How does a binder grip an oily ridge bordered by charges? On this sulfurtransferase of the TusA family, the site combines a loop bearing methionine, cysteine and proline with helices whose nonpolar side chains lie beside lysines, an arginine and acids. A binder has to cover the former without stranding the latter. All structures and binding outcomes here are computer predictions, not laboratory measurements.

Target sequence: MIDDTLDCTGLMCPMPIVKLAKKMKEMESGKVLELVADDVGSKEDVPAWCNRTGNELVDQKEEGGKFIYYVKKK

Starting design, a 94-residue minibinder: SSDEERDRAFERLMRRFERVSRVFQRRLRRAERGEDDDEDDDDEDEREFRGMSLEELRRLRYRVMLELAERLIRDLGFDPEMVERWIERMRRRR

Each step edits the template, meaning the best design so far, and is judged against it. Edited residues always belong to the binder.

Step 1 changes Glu11 to Pro and Phe78 to Lys. Glu11, in helix 1, forms a salt bridge with target Lys22, while the loop residue Phe78 rests on target Ile17, Val18, Ala21 and Trp49. Is this variant predicted to strengthen or weaken binding?

Result: Predicted to weaken it greatly, with no reliable placement on the target. Proline disrupts helices and lysine brings charge to a nonpolar patch, so either could be responsible.

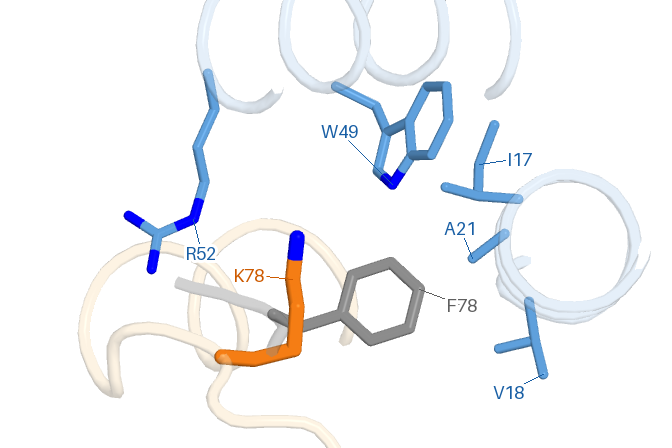
Phe78 to Lys, overlaid on the template's pose near target Ile17, Val18 and Trp49, with the old side chain gray, the new one orange and target residues blue. Each close-up shows one of several predicted models, with close polar atoms joined by dashes; the text goes by what most predictions agree on, which may be fewer bonds.

Step 2 changes Trp86 to Met. From helix 4, the tryptophan covers target Cys13, Pro14 and Ile17 and hydrogen bonds to Asp45. Evaluate the edit: a better, worse or equivalent predicted binder?

Result: About equivalent, and the template stays. Methionine touches target Cys13, Pro14 and Asp45 but gives up Ile17 and the hydrogen bond. Nonpolar coverage apparently does most of the work here.

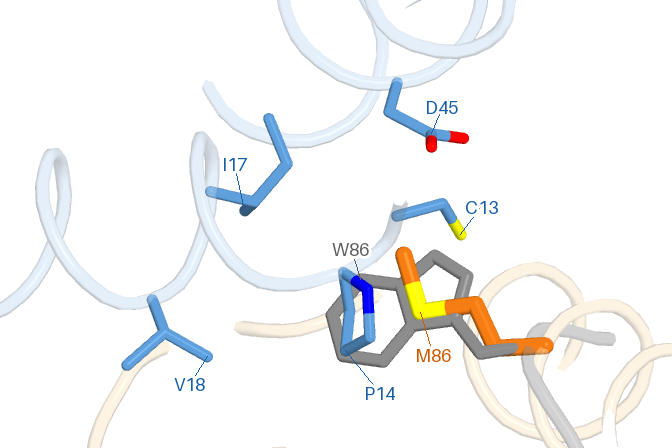
Trp86 to Met beside target Cys13, Pro14, Ile17 and Asp45.

Step 3 changes Phe17 to Trp and Arg89 to His. Phe17, in helix 1, lies against target Pro14 and Met15. Arg89, in helix 4, touches target Cys13 and pairs with Glu44 and Asp45. Do these edits cost any predicted binding?

Result: Yes, a great deal, and the binder's position becomes uncertain. Tryptophan may be too bulky, or the shorter, mostly neutral histidine may serve the acids poorly.

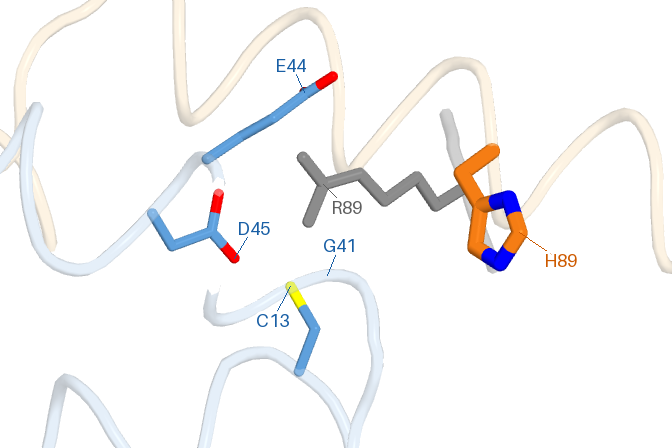
Arg89 to His near target Cys13, Glu44 and Asp45.

Step 4 changes Phe17 to Thr and Arg61 to Lys. Phe17 covers target Pro14 and Met15, while Arg61, in helix 3, leans on target Met12 and hydrogen bonds to the Cys13 backbone. Should predicted binding strengthen or weaken?

Result: It weakens sharply, leaving no trustworthy pose. Threonine probably cannot replace the ring's broad surface, though the lysine may contribute too.

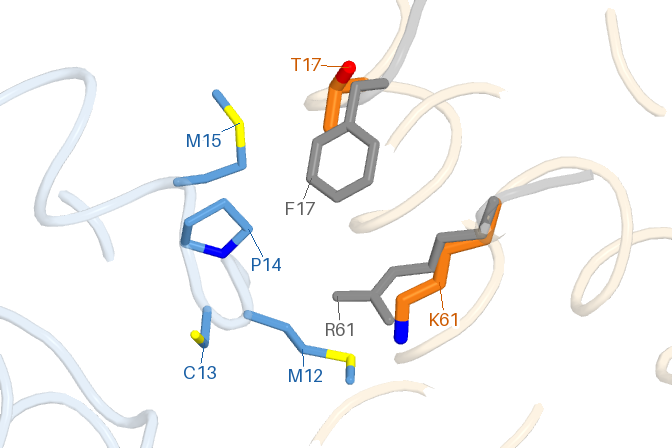
Phe17 to Thr and Arg61 to Lys around target Met12, Cys13, Pro14 and Met15.

Step 5 changes Gln25 to Arg. The glutamine, in helix 1, sits against target Met12. Is the predicted binder better, worse or equivalent?

Result: Better, and it becomes the template. Arginine keeps target Met12, packs on Gly10, hydrogen bonds to the Gly10 and Asp38 backbones and forms a salt bridge with Asp38. Binder Trp86 loses target Cys13, but the gain belongs to this lone edit, probably because a longer, charged side chain reaches new polar partners.

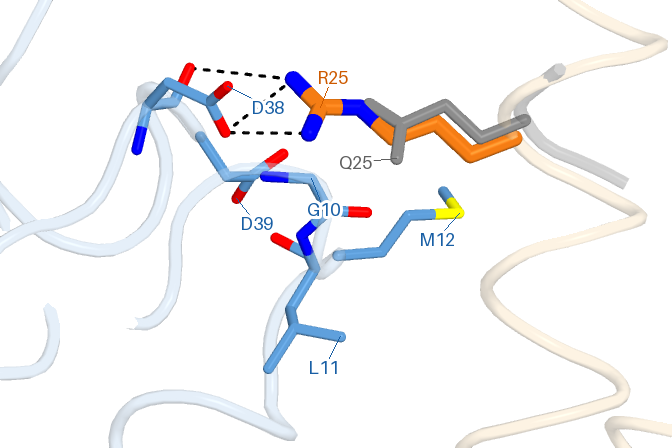
Gln25 to Arg beside target Gly10, Met12 and Asp38.

Step 6 changes Phe78 to Arg, Trp86 to Phe and Arg93 to Gln. Phe78 occupies the target's nonpolar patch, Trp86 contacts target Pro14, Ile17 and Asp45, and the loop residue Arg93 grazes target Met12. Is there a predicted cost?

Result: Yes, a large one, with no dependable model of the complex. Position 86 tolerated methionine, so charge at 78 is the likelier cause, though it is not isolated.

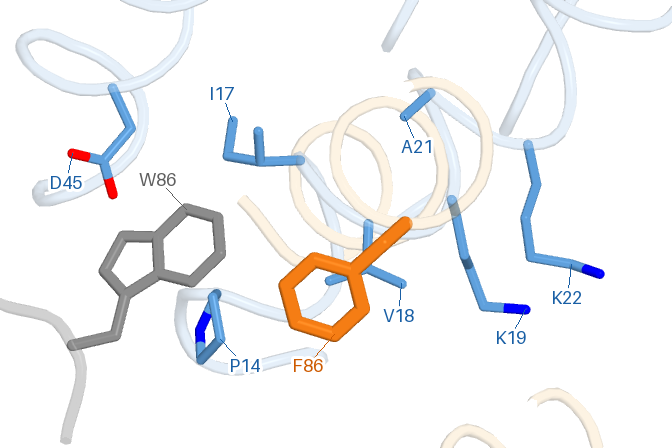
Trp86 to Phe, overlaid on the template's pose near target Pro14, Ile17 and Asp45.

Step 7 changes Glu11 to Asn, Leu72 to Tyr and Phe78 to Trp. Glu11 pairs with target Lys22, Leu72 in helix 3 touches target Val18, and Phe78 lies in the adjoining patch. Is binding expected to strengthen or weaken?

Result: Expected to weaken greatly, and no convincing pose emerges. The enlarged side chains may crowd each other around target Val18, and asparagine cannot form a salt bridge.

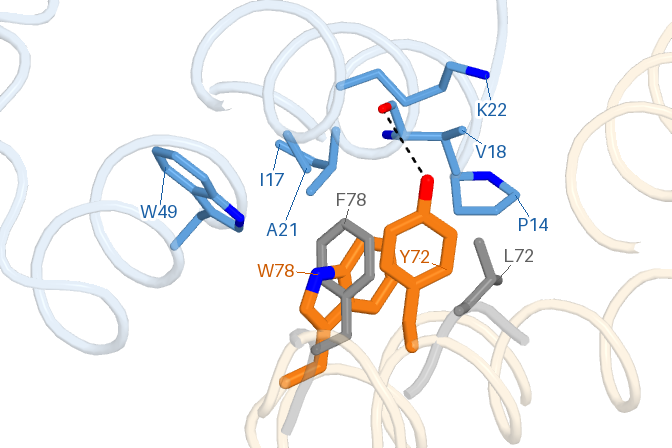
Phe78 to Trp and Leu72 to Tyr around target Ile17, Val18, Ala21 and Trp49.

Step 8 changes Asp75 to Lys and Phe78 to Tyr. Asp75, in helix 3, makes a backbone hydrogen bond to target Lys25, and Phe78 spans target Ile17, Val18, Ala21 and Trp49. Evaluate the predicted binder: better, worse or equivalent?

Result: Far worse. Lys75 finds no lasting partner, and Tyr78 keeps only target Ile17 and Val18. The hydroxyl may fit this patch badly, or the new lysine may be repelled by the target's lysines.

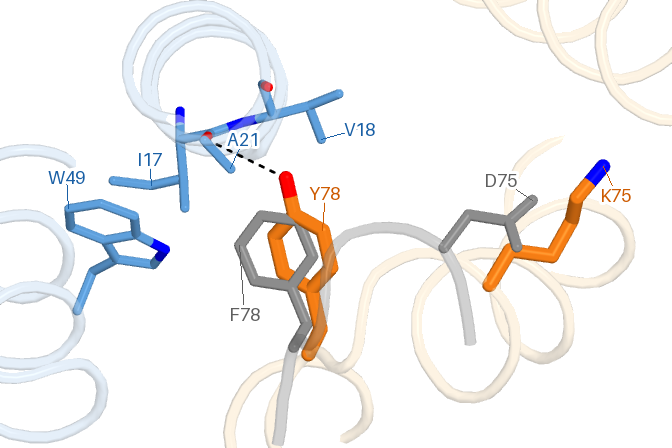
Phe78 to Tyr and Asp75 to Lys, with target Ile17, Val18, Ala21 and Trp49.

Step 9 changes Phe10 to Leu and Leu76 to Val. Phe10, in helix 1, has no regular target contact, and Leu76, in helix 3, packs against target Lys22. Does the pair cost any predicted binding?

Result: No, it gains, and both edits enter the template. Leu10 makes no steady contact and Val76 only brushes target Lys25. Elsewhere, binder Met14 gains target Lys22, and binder Trp86 and Arg89 gain Cys13, while some other contacts lapse. The edited residues' own contacts do not explain the improvement.

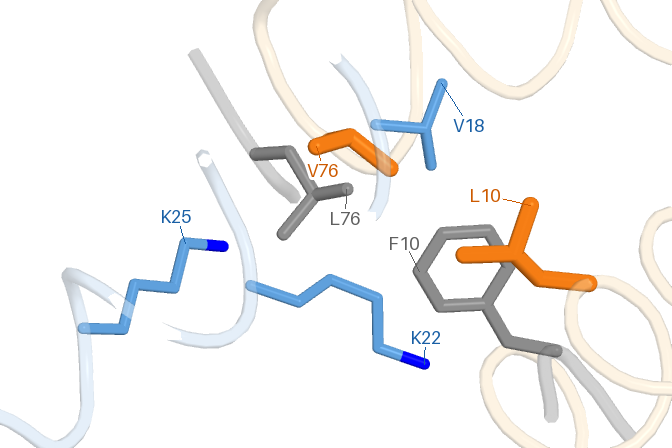
Leu76 to Val and Phe10 to Leu near target Val18, Lys22 and Lys25.

Step 10 changes Arg61 to Tyr and Arg93 to Lys. Arg61 contacts target Met12 and the Cys13 backbone, while Arg93 now has no steady partner. Is binding predicted to strengthen or weaken?

Result: Neither; predicted binding stays about the same, as does the template. Tyr61 loses touch with the target, Lys93 reaches target Met12, and the binder shifts. Binder Phe17 leaves target Pro14 and Met15 as binder Leu10 gains Val18 and Leu72 gains Pro14, so the changes may offset each other.

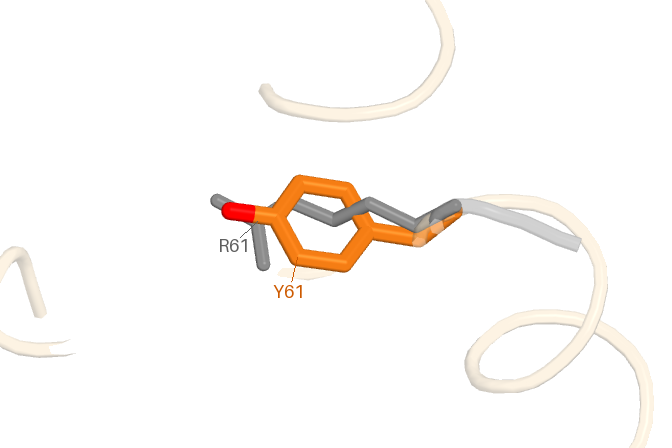
Arg61 to Tyr, with the old binder overlaid on the new pose and no target residue close enough to draw.

Step 11 changes Asp7 to Glu and Phe17 to Tyr. Asp7, in helix 1, makes no consistent target contact, and Phe17 lies on target Pro14 and Met15. Is this a better, worse or equivalent binder in the prediction?

Result: Better, and both edits are carried forward. Glu7 takes over the salt bridge to target Lys22 from binder Glu11. Tyr17 keeps the old packing and adds target Cys13, hydrogen bonding to its backbone as binder Arg61 stops doing so. Tyrosine plausibly suits this spot by preserving the ring's shape while adding a donor, but Glu7 may share the credit.

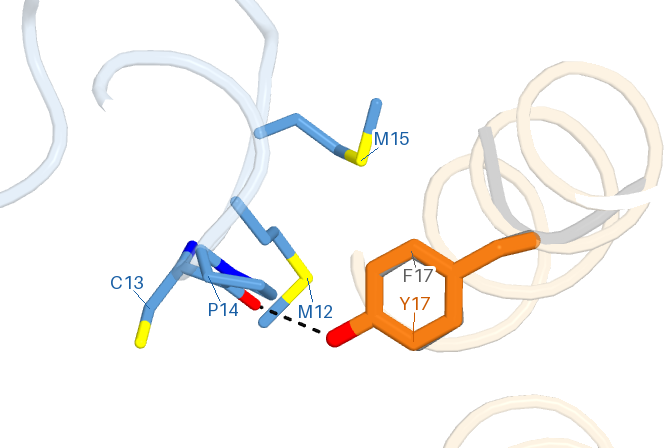
Phe17 to Tyr beside target Cys13, Pro14 and Met15.

Step 12 changes Asp79 to Thr and Met82 to Glu. The loop residue Asp79 pairs with target Arg52, and Met82, in helix 4, packs on target Asp45, Ala48 and Trp49. Do we give up any predicted binding?

Result: Yes, much of it. Thr79 hardly reaches target Arg52, and Glu82 pairs with that arginine, abandoning methionine's contacts. The binder shifts, and its Met14 and Tyr17 lose interactions. A relocated salt bridge seems a poor substitute for nonpolar packing.

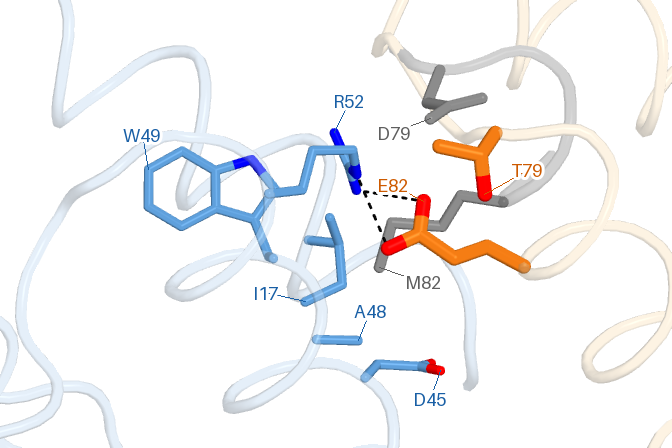
Met82 to Glu and Asp79 to Thr near target Asp45, Ala48, Trp49 and Arg52.

Step 13 changes Arg61 to Glu and Arg89 to Trp. Arg61 touches target Met12, and Arg89 contacts target Cys13 and pairs with Glu44 and Asp45. Will modelled binding strengthen or weaken?

Result: It weakens greatly. Glu61 has no stable contact, and Trp89 lies on target Met12, away from the acids, although binder Arg85 picks up Asp45. Losing Arg89's charge is a plausible cause, as in step 3, but the new acid at 61 may also hurt.

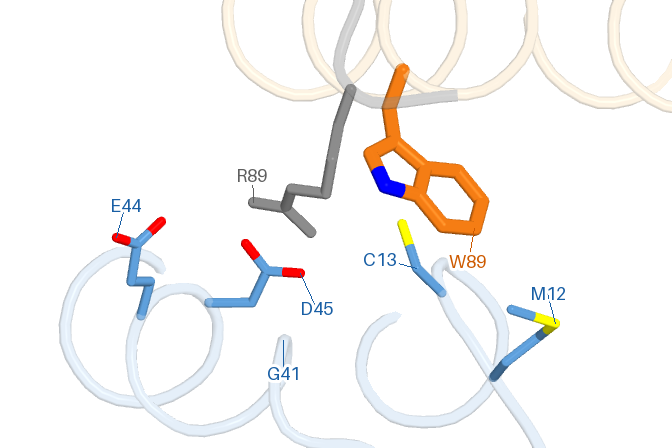
Arg89 to Trp near target Met12, Cys13, Glu44 and Asp45.

Step 14 changes Asp37 to Ala, Met65 to Leu and Met82 to Glu. Asp37 is in a loop without steady target contact, Met65 in helix 3 touches target Pro14, and Met82 covers target Asp45, Ala48 and Trp49. Evaluate the prediction: better, worse or equivalent?

Result: Far worse. Ala37 remains uninvolved and Leu65 keeps target Pro14, but Glu82 again turns to Arg52. Binder Phe78 loses target Trp49, and binder Trp86 loses its hydrogen bond. Glu82 is the common suspect, perhaps repelled by target Asp45.

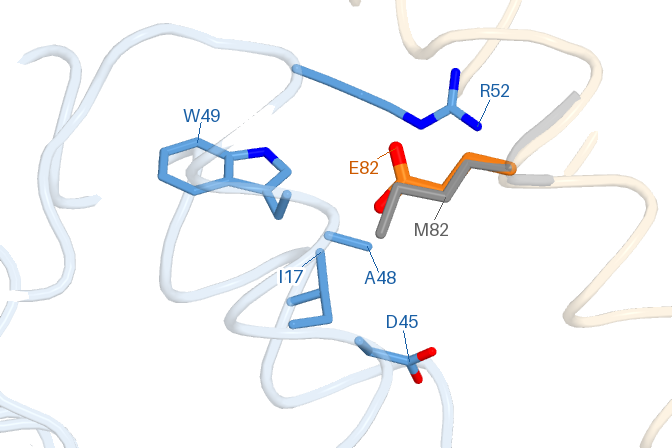
Met82 to Glu among target Asp45, Ala48, Trp49 and Arg52.

Step 15 changes Arg25 to Pro, Val76 to Tyr and Asp79 to Tyr. Arg25 engages target Gly10, Met12 and Asp38, Val76 skims target Ala21 and Lys25, and Asp79 pairs with target Arg52. Does predicted binding pay a price?

Result: Yes, binding is predicted to fall. Pro25 has no steady contact, and Tyr79 touches target Arg52 without a salt bridge. Tyr76 packs on target Ala21, Lys22 and Lys25 and makes a backbone hydrogen bond to Trp49. That added contact apparently cannot offset the lost charge pairs and a proline within helix 1.

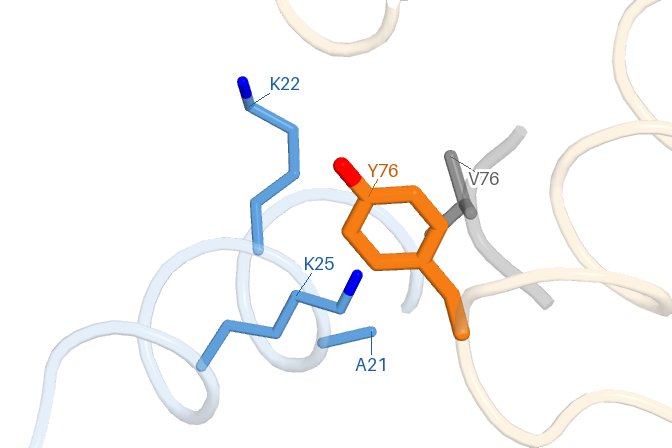
Val76 to Tyr beside target Ala21, Lys22 and Lys25.

Step 16 changes Glu18 to Leu, Met65 to Tyr and Val76 to Ala. Glu18, in helix 1, packs on target Leu11 and Met15 and pairs with Lys19. Met65 touches target Pro14, and Val76 lightly meets target Ala21 and Lys25. Is stronger or weaker binding predicted?

Result: Much weaker, with no credible placement. The missing salt bridge or crowding at target Pro14 could explain it, but the edits cannot be separated.

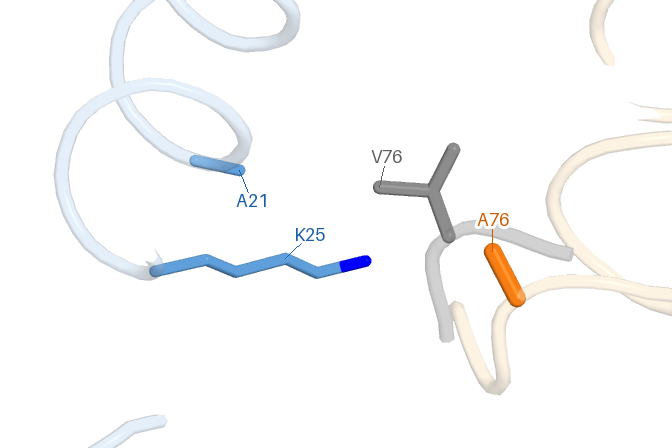
Val76 to Ala, overlaid on the template's pose near target Ala21 and Lys25.

Step 17 changes Val76 to Leu, Met90 to Val and Arg93 to Leu. Val76 just reaches target Ala21 and Lys25, while neither Met90, in helix 4, nor Arg93 holds a steady contact. Is the predicted binder better, worse or equivalent?

Result: Better, and all three edits join the template. Leu76 packs on target Lys22 again, and binder Glu11 regains its salt bridge there. Val90 grazes target Cys13, and Leu93 grazes Met12. Modest nonpolar contacts may add up, and the return of leucine suggests that valine need not have driven the gain in step 9.

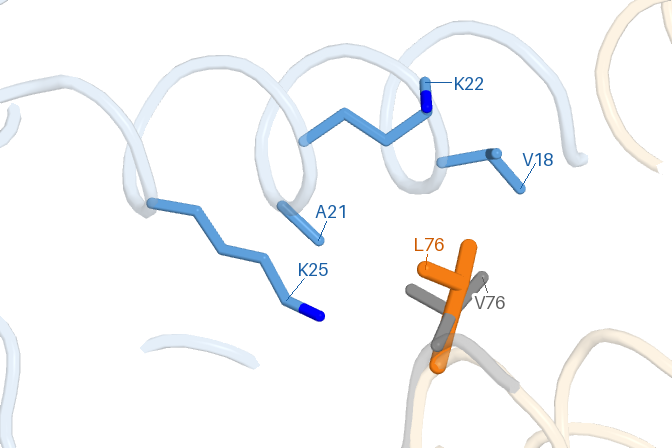
Val76 to Leu near target Val18, Ala21, Lys22 and Lys25.

Step 18 changes Pro80 to Arg. The proline sits in helix 4 without a regular target partner. Does the edit cost any predicted binding?

Result: No cost; predicted binding roughly holds, and the template is kept. Arg80 finds no partner either, which probably explains the indifference, although binder Arg25 loses its hydrogen bond to target Gly10 and binder Met82 leaves target Asp45.

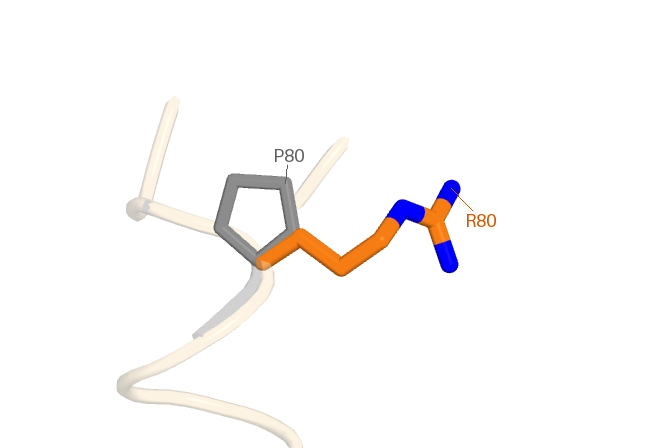
Pro80 to Arg, with no target residue close enough to draw.

The best design is the template from step 17, predicted to bind far better than the start and with a confidently modelled interface. It carries Asp7 to Glu, Phe10 to Leu, Phe17 to Tyr, Gln25 to Arg, Met90 to Val and Arg93 to Leu.

Final sequence: SSDEERERALERLMRRYERVSRVFRRRLRRAERGEDDDEDDDDEDEREFRGMSLEELRRLRYRVMLELAERLIRDLGFDPEMVERWIERVRRLR

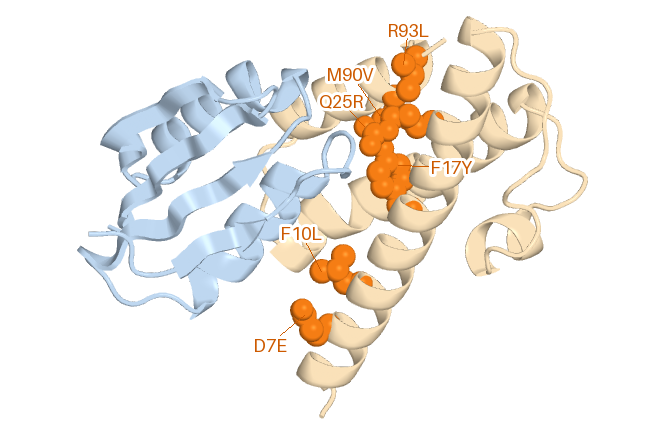
The final complex, with the target pale blue, the binder pale orange and side chains that differ from the start as orange spheres.

What, then, does this target want? At the centre, the predictions favor nonpolar coverage: binder Phe78 and Met82 around target Trp49, Met14 and Leu72 on target Val18, and Met65 with tryptophan or methionine at 86 on target Pro14. At the target's loop they favor a tyrosine at binder position 17 that reaches the Cys13 backbone, and an arginine at 25 that lies over Met12 and reaches the Gly10 backbone. Around the rim they favor complementary charges: binder Glu7 and Glu11 for target Lys22, Glu18 for Lys19, Asp79 for Arg52, and Arg89 for Glu44 and Asp45.

The predictions disfavor replacing binder Phe78 or Arg89, placing an acid at 82, putting tryptophan or threonine at 17, and introducing proline into helix 1. Each of these warnings comes from combined edits, so none convicts a single residue.